# Side-chain swaps in a nanobody against an FeS cluster biogenesis domain-containing protein

The target is an FeS cluster biogenesis domain-containing protein, or one domain of it: MFSISSKAAEKAKMILKQEGKEGWGLRIFSAEGYCSPSFGLDIDENPQEGDEVVEKDGLRVFMDKQTFDLLSELELDYYEDEEQEGFILKGPMPSCGPGCGGSCGV

The starting nanobody, numbered sequentially like the target, is: EVQLVESGGGLVQAGGSLRLSCAASGFTVSNNDMGWYRQAPGKQRVVVASIDTDGRTKYPDSVKGRFTISRDNAKNTVYLQMNSLKPEDTAVYYCAKIPENPYSFDHWGQGTQVTVSS

Here is the predicted structure of the unmutated complex.
Amino acid sequence: MFSISSKAAEKAKMILKQEGKEGWGLRIFSAEGYCSPSFGLDIDENPQEGDEVVEKDGLRVFMDKQTFDLLSELELDYYEDEEQEGFILKGPMPSCGPGCGGSCGV
Amino acid sequence: EVQLVESGGGLVQAGGSLRLSCAASGFTVSNNDMGWYRQAPGKQRVVVASIDTDGRTKYPDSVKGRFTISRDNAKNTVYLQMNSLKPEDTAVYYCAKIPENPYSFDHWGQGTQVTVSS
């Protein structure tokens, strides 16, 4: 089941407040890539028809069913190090399929 | 901060050509894998071109031979040349900075609309 860490929920709410969009939610979307799905984040006021909504600590995260299925074993987290910080998905790493041709980066 | 701004979209007749531009800031285009994606209404966003740090390009069969990704490192800009356009190429086209970790979120522009009329 897709989950949201407390740190990610806190950081997302802080960002939404900073943008003047307190009470809005995050949208996670997926794109078909060569080796694995690609994911993006956006800000949305309301879920769209047919969206899955995951809540953590008052944060709503919207995604379509396809994206929800892709995220089913993953957790939205927030990382910080001395040089960078940002949202990241954590969970089992997908292996490259036979059609990737060795272009999956590590 | 990382920013990507796409331009060059528009309405074009089938068989026509367009060149999309992606102006990047906050990072160096030549040091990163870059890609063009497209999303038609109600469909998943899908990759249509990529270029790696070595300059190697990849394309899905649906656009191979018609689309060409390139970059101008002096202008920190990525291009997509689209030739022999078809109505099924109608979509919003997005430029993306592709992270090394597939579970990091890509950085995306706002997109540019391409409409191919029959």
């Amino acid at each position: 089941m897709f989950s949201i860490s407390s740190k990610a929920a806190e950081k997302a709410k802080m960002i939404l407040k900073q943008e003047g969009k307190e009470g809005w939610g995050l949208r996670i979307f997926s794109a078909e890539g060569y080796c694995s799905p690609s994911f993006g984040l956006d800000i949305d006021e309301n879920p769209q028809e047919g969206d899955e909504v995951v809540e953590k600590d008052g944060l709503r995260v919207f995604m379509d069913k396809q994206t929800f299925d892709l995220l089913s074993e993953l957790e939205l987290d927030y990382y910080e190090d001395e040089e960078q910080e940002g949202f990241i998905l954590k969970g089992p790493m997908p292996s490259c399929g036979p059609g990737c041709g060795g272009s999956c980066g590590v | 901060e990382v920013q990507l701004v796409e331009s060059g979209g528009g309405l074009v007749q089938a068989g026509g050509s367009l060149r999309l531009s992606c102006a990047a800031s906050g990072f160096t285009v030549s040091n990163n894998d870059m890609g063009w994606y497209r999303q038609a209404p109600g469909k998943q966003r899908v990759v249509v071109a990529s270029i790696d740090t070595d300059g190697r390009t990849k394309y899905p069969d649906s656009v191979k031979g018609r689309f060409t990704i390139s970059r101008d490192n002096a202008k920190n800009t990525v291009y997509l040349q689209m030739n022999s356009l078809k109505p099924e190429d109608t979509a919003v086209y997005y430029c993306a900075k592709i992270p090394e970790n597939p579970y990091s979120f890509d950085h995306w522009g706002q997109g540019t609309q391409v409409t191919v009329s029959s």

All structures and binding effects described here come from computation, not measurement.

## 1. E100→S/P102→K/Y103→N

The first round, E100→S/P102→K/Y103→N in the binder's CDR3, gives no clear shift in predicted binding. Position 100 has no lasting contact before or after, and position 102 only grazes the target. Binder Y103 lies against target F39, L74, L89 and P92 to P94, whereas asparagine keeps only the backbone hydrogen bond with L89. The ring may therefore be dispensable, unless the other swaps compensate. The starting design remains the template, the best design so far, on which the next round builds.

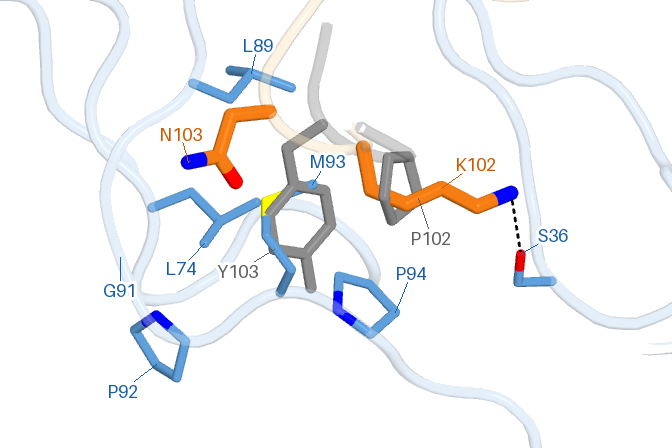
Binder Y103→N and P102→K are shown near target S36, L74, L89 and M93, with old side chains gray, new ones orange and target residues blue. Throughout, dashed lines are the polar contacts of just the one model drawn; the text counts only contacts that most of the models share.

## 2. F105→K

In the F105→K variant, the modelled interaction weakens, and the swap is dropped. This CDR3 phenylalanine occupies a largely nonpolar patch formed by target F39, G40, L41, L76, F87, I88 and L89. The variant cannot be placed reliably, so its contacts are unknown, but burying a charge there is probably costly.

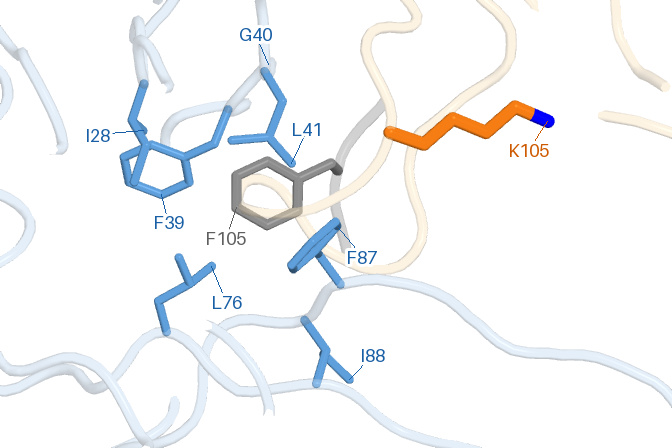
Binder F105→K is overlaid on the template's pose among target F39, L41, L76 and F87.

## 3. K58→F/P102→W/Y103→M

Predicted affinity for K58→F/P102→W/Y103→M declines from that of the template, which is retained. Binder K58, in CDR2, originally touches target Y34 and hydrogen-bonds to it through the backbone, while binder Y103 rests around target L89. With no dependable model of the new complex, the loss cannot be traced to any one swap.

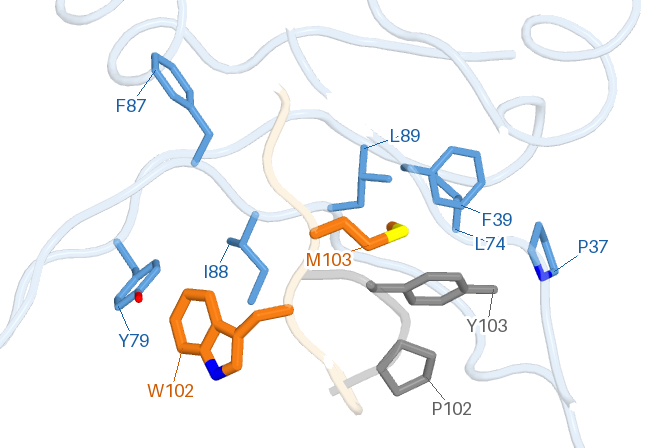
Binder Y103→M and P102→W are overlaid on the template's pose near target P37, F39, L74 and L89.

## 4. D106→S

Under D106→S, predicted binding is far better, and the variant becomes the template. This CDR3 position loses its hydrogen bond to target S38 but keeps its backbone pairing with F39. Elsewhere, binder F105 now reaches target I28, and binder D33 and S50 meet target V106. Plausibly, stripping water from the charged aspartate costs more than its hydrogen bond repays, and a small neutral serine lets the loop settle.

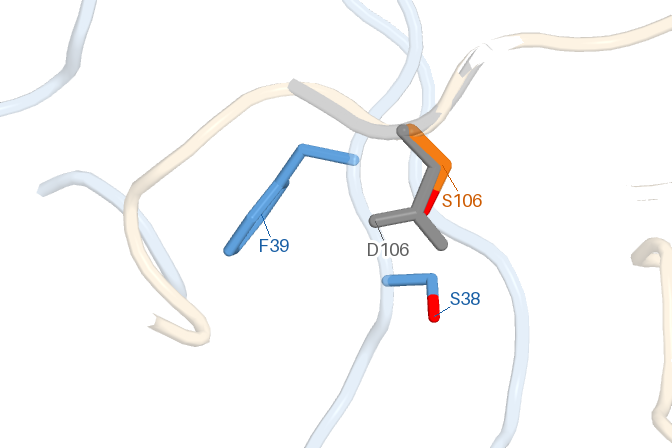
Binder D106→S is shown beside target S38 and F39.

## 5. Y103→P

Under Y103→P, computed affinity moves downward, so the template stands. Proline touches target L74 and M93 but gives up the tyrosine's contacts with L89, P92 and P94. It also has no amide hydrogen to donate, and the loss of the backbone hydrogen bond with L89, with nothing replacing it there, may explain the decline.

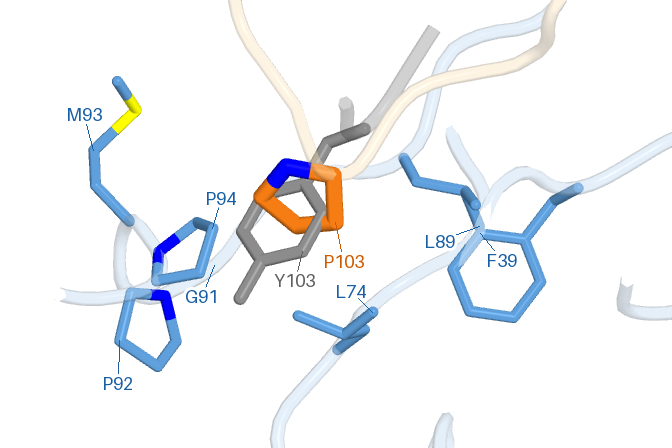
Binder Y103→P is shown with target L74, L89, P92, M93 and P94.

## 6. K58→N

K58→N leaves the nanobody an about equally good binder in the prediction, and is not kept. Asparagine still leans on target Y34, although the hydrogen bond to that residue and the contact with target G105 disappear. Lysine's length and positive charge appear to add little here.

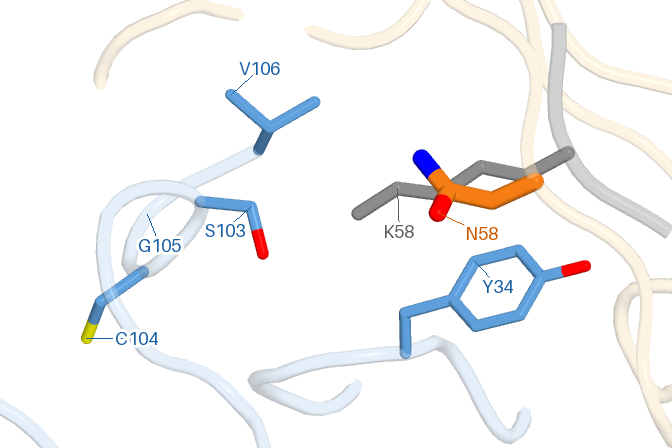
Binder K58→N is shown near target Y34, G105 and V106.

## 7. I51→F

For I51→F, predicted binding shifts in neither direction. This CDR2 position makes no sustained contact with the target as either residue, which probably explains the indifference. The template keeps isoleucine.

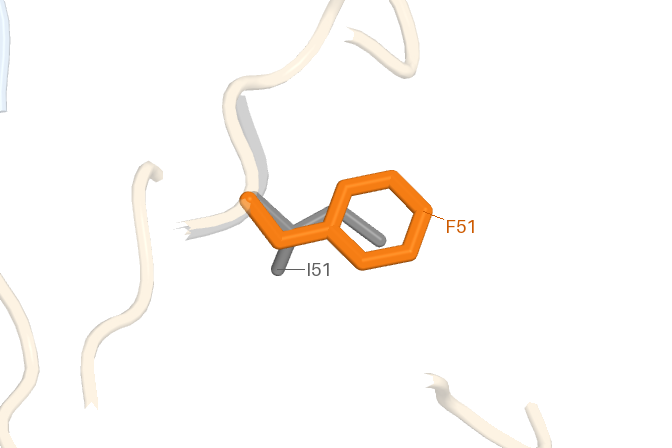
Binder I51→F is shown with no target residue close enough to draw.

## 8. F105→N

In the F105→N variant, the predicted interaction is greatly weakened, and the swap is discarded. Asparagine forms a backbone hydrogen bond with target F87, but of the ring's broad packing only the contact with L41 survives. Binder W108 also parts from target S38. The new polar bond seems a poor exchange for covering the nonpolar patch.

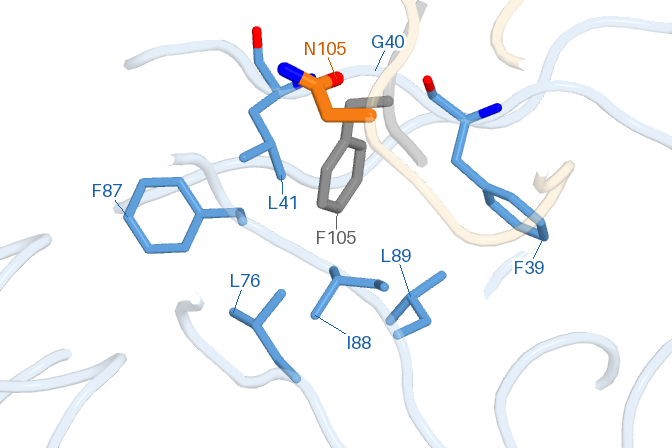
Binder F105→N is shown among target F39, L41, L76, F87 and L89.

## 9. S50→I

Computed affinity for S50→I shows no real departure from the template, which stays. The larger CDR2 side chain touches target Y34 instead of V106, while binder K58 and Y59 lose their backbone hydrogen bonds to Y34. The new packing and the lost bonds may roughly cancel.

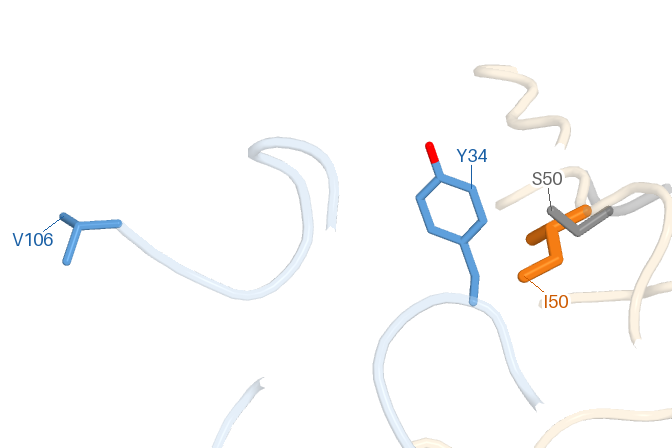
Binder S50→I is shown with target Y34 and V106.

## 10. S50→A/Y59→R/F105→I

Under S50→A/Y59→R/F105→I, modelled binding is worse, and none of the swaps is kept. Binder A50 adds a contact with target Y34, and R59 preserves the backbone hydrogen bond to it. Binder I105 stays on the nonpolar patch but no longer reaches target I28, L76 or I88. That reduced coverage is a likely cause, although this round does not isolate it.

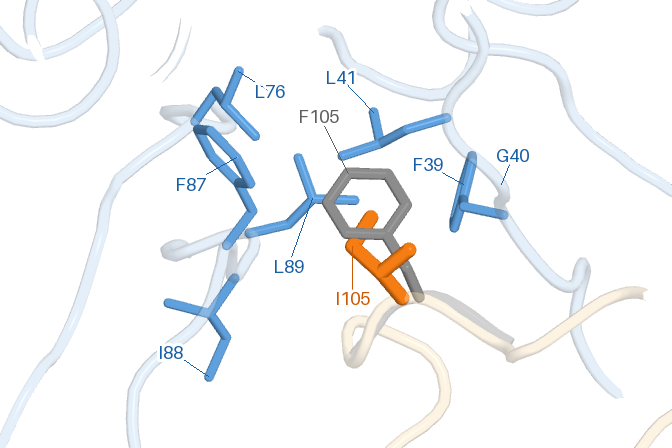
Binder F105→I is shown among target F39, L41, L76, F87 and L89.

## 11. D33→N

Under D33→N, predicted affinity moves upward, and the swap joins D106→S in the template. The contacts do not explain the gain: this CDR1 residue loses its hold on target V106, as does binder S50, and finds no steady new partner.

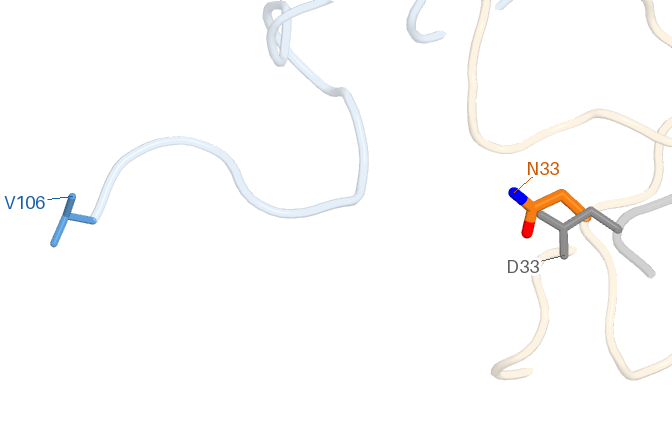
Binder D33→N is shown near target V106.

## 12. K58→E/I98→G/Y103→P

K58→E/I98→G/Y103→P leaves the nanobody a stronger predicted binder, and all three swaps enter the template. Binder E58 stays against target Y34 and hydrogen-bonds to it through the side chain instead of the backbone. Position 98, in CDR3, only brushes the target before and after. Binder P103 sits against target L74 and G91.

Proline again forfeits the backbone bond with target L89, but unlike in round 5, binder S104 now bonds to that backbone. This replacement, perhaps allowed by a more flexible loop containing glycine, may make proline tolerable. No single swap can be given the credit.

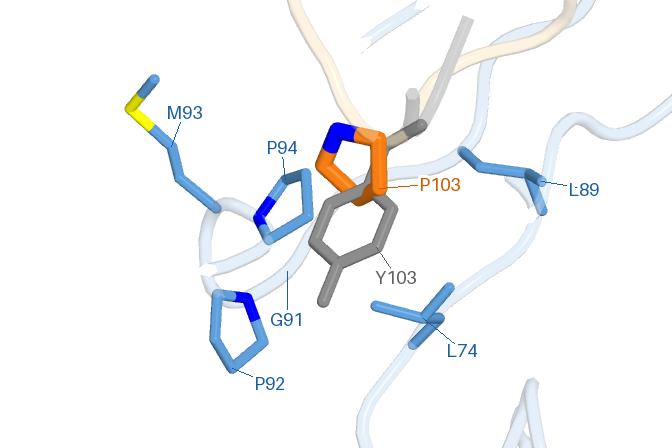
Binder Y103→P is shown with target L74, L89, G91 and P94.

## 13. E58→K/P102→Y/P103→N

For E58→K/P102→Y/P103→N, the direction of predicted binding is steeply downward, and the template is unchanged. Binder K58 trades the hydrogen bond to target Y34 for bonds to the backbone of target G99 and C100. Binder Y102 meets target M93 instead of P94, and N103 restores backbone pairing with target L89. However, binder S104 and W108 lose their bonds to target L89 and F39, respectively. Removing both prolines may loosen this version of the loop, but that cannot be separated from the charge reversal.

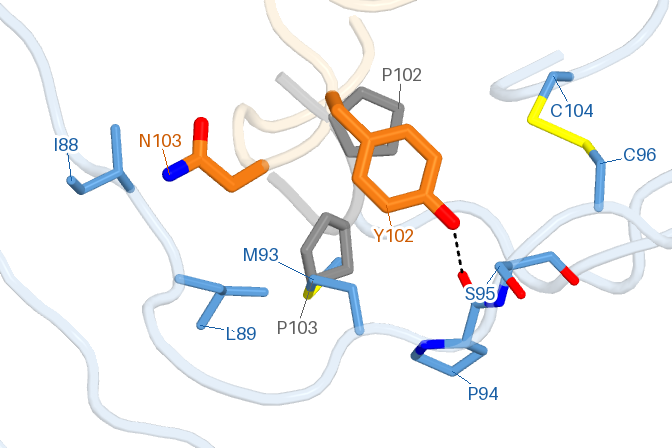
Binder P103→N and P102→Y are shown near target L89, M93 and P94.

## 14. F105→M

In the F105→M variant, the computed interaction is much weaker, so phenylalanine stays. Methionine retains target I28, F39, G40, L41 and L89 but misses L76, F87 and I88, and the bond from binder S104 to target L89 is lost. Hydrophobicity alone seems insufficient without the ring's broad, rigid face.

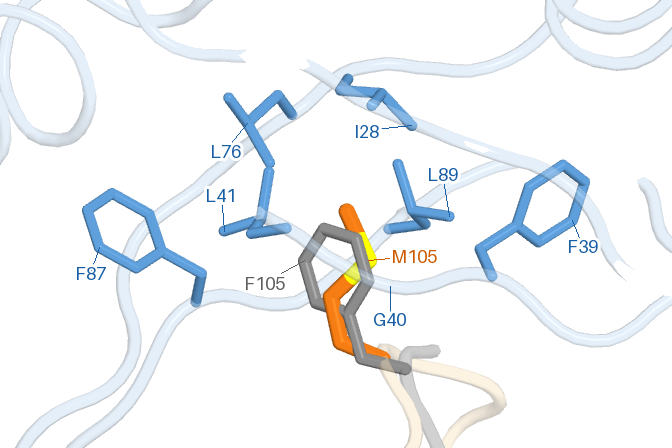
Binder F105→M is shown among target I28, F39, L41, L76 and F87.

## 15. F105→Y

Predicted affinity for F105→Y falls far below that of the template, and the swap is rejected. No trustworthy pose emerges, so the explanation is tentative: the nonpolar site around the phenylalanine may offer neither room nor a partner for an added hydroxyl.

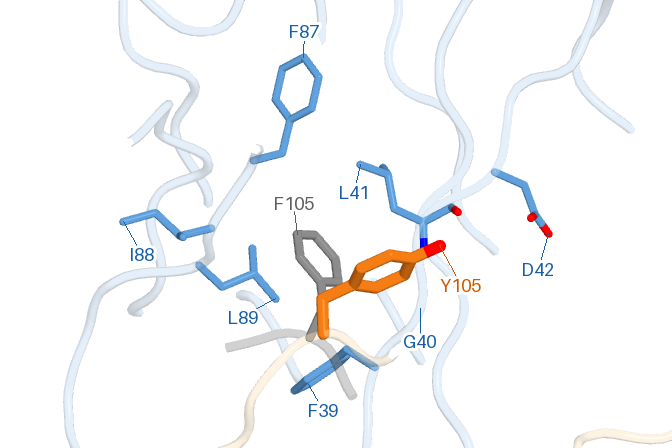
Binder F105→Y is overlaid on the template's pose near target F39, L41, D42 and F87.

## 16. N33→D

Under N33→D, predicted binding is essentially unaffected, and the template keeps asparagine. In this template, binder N33 touches target V106 and hydrogen-bonds to the backbone of C104, while aspartate holds neither contact. Set beside round 11, this suggests that the value of asparagine depends on the surrounding design.

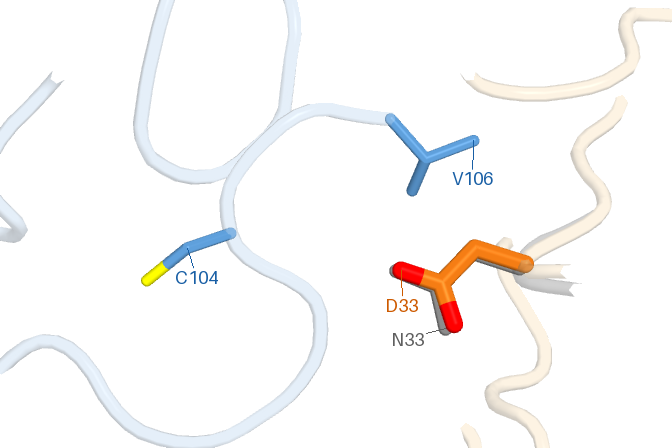
Binder N33→D is shown near target C104 and V106.

## The final design and what the target favors

The best design overall is the template from round 12, which carries D33→N/K58→E/I98→G/Y103→P/D106→S and is predicted to bind far better than the start, with a confidently modelled interface.

Its sequence is: EVQLVESGGGLVQAGGSLRLSCAASGFTVSNNNMGWYRQAPGKQRVVVASIDTDGRTEYPDSVKGRFTISRDNAKNTVYLQMNSLKPEDTAVYYCAKGPENPPSFSHWGQGTQVTVSS

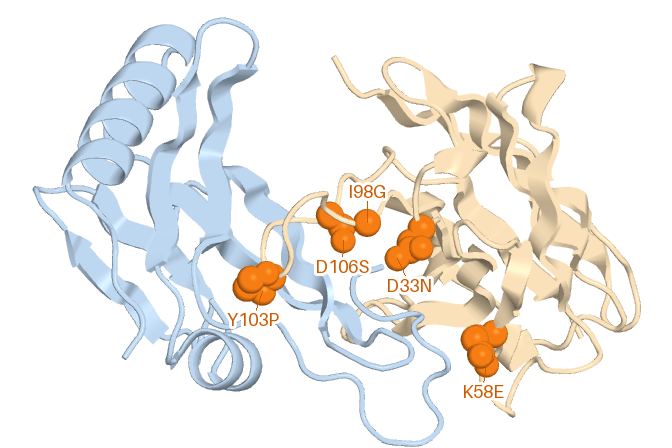
The final complex is shown with the target pale blue, the binder pale orange and the side chains that differ from the start as orange spheres.

Above all, the predictions favor phenylalanine at binder position 105, covering the target's nonpolar patch around F39, L41, L76 and F87. Beside it, they prefer a small neutral serine at 106, paired with the backbone of target F39. They also appear to favor a hydrogen bond to the backbone of target L89, from either binder position 103 or 104.

The binder's framework residues Y37, Q44 to V47 and W108 line target F29 to Y34, S38 and F39, although no swap tests them. Binder position 58 can meet target Y34 with several polar side chains, glutamate being part of the best combination. Asparagine at 33 helps in one setting only, and the single swaps at 50 and 51 make little difference.

The predictions argue against charged, polar or aliphatic replacements for binder F105, and even against tyrosine. They also disfavor aspartate at 106, and proline at 103 introduced on its own, with no neighbor taking over the bond to target L89.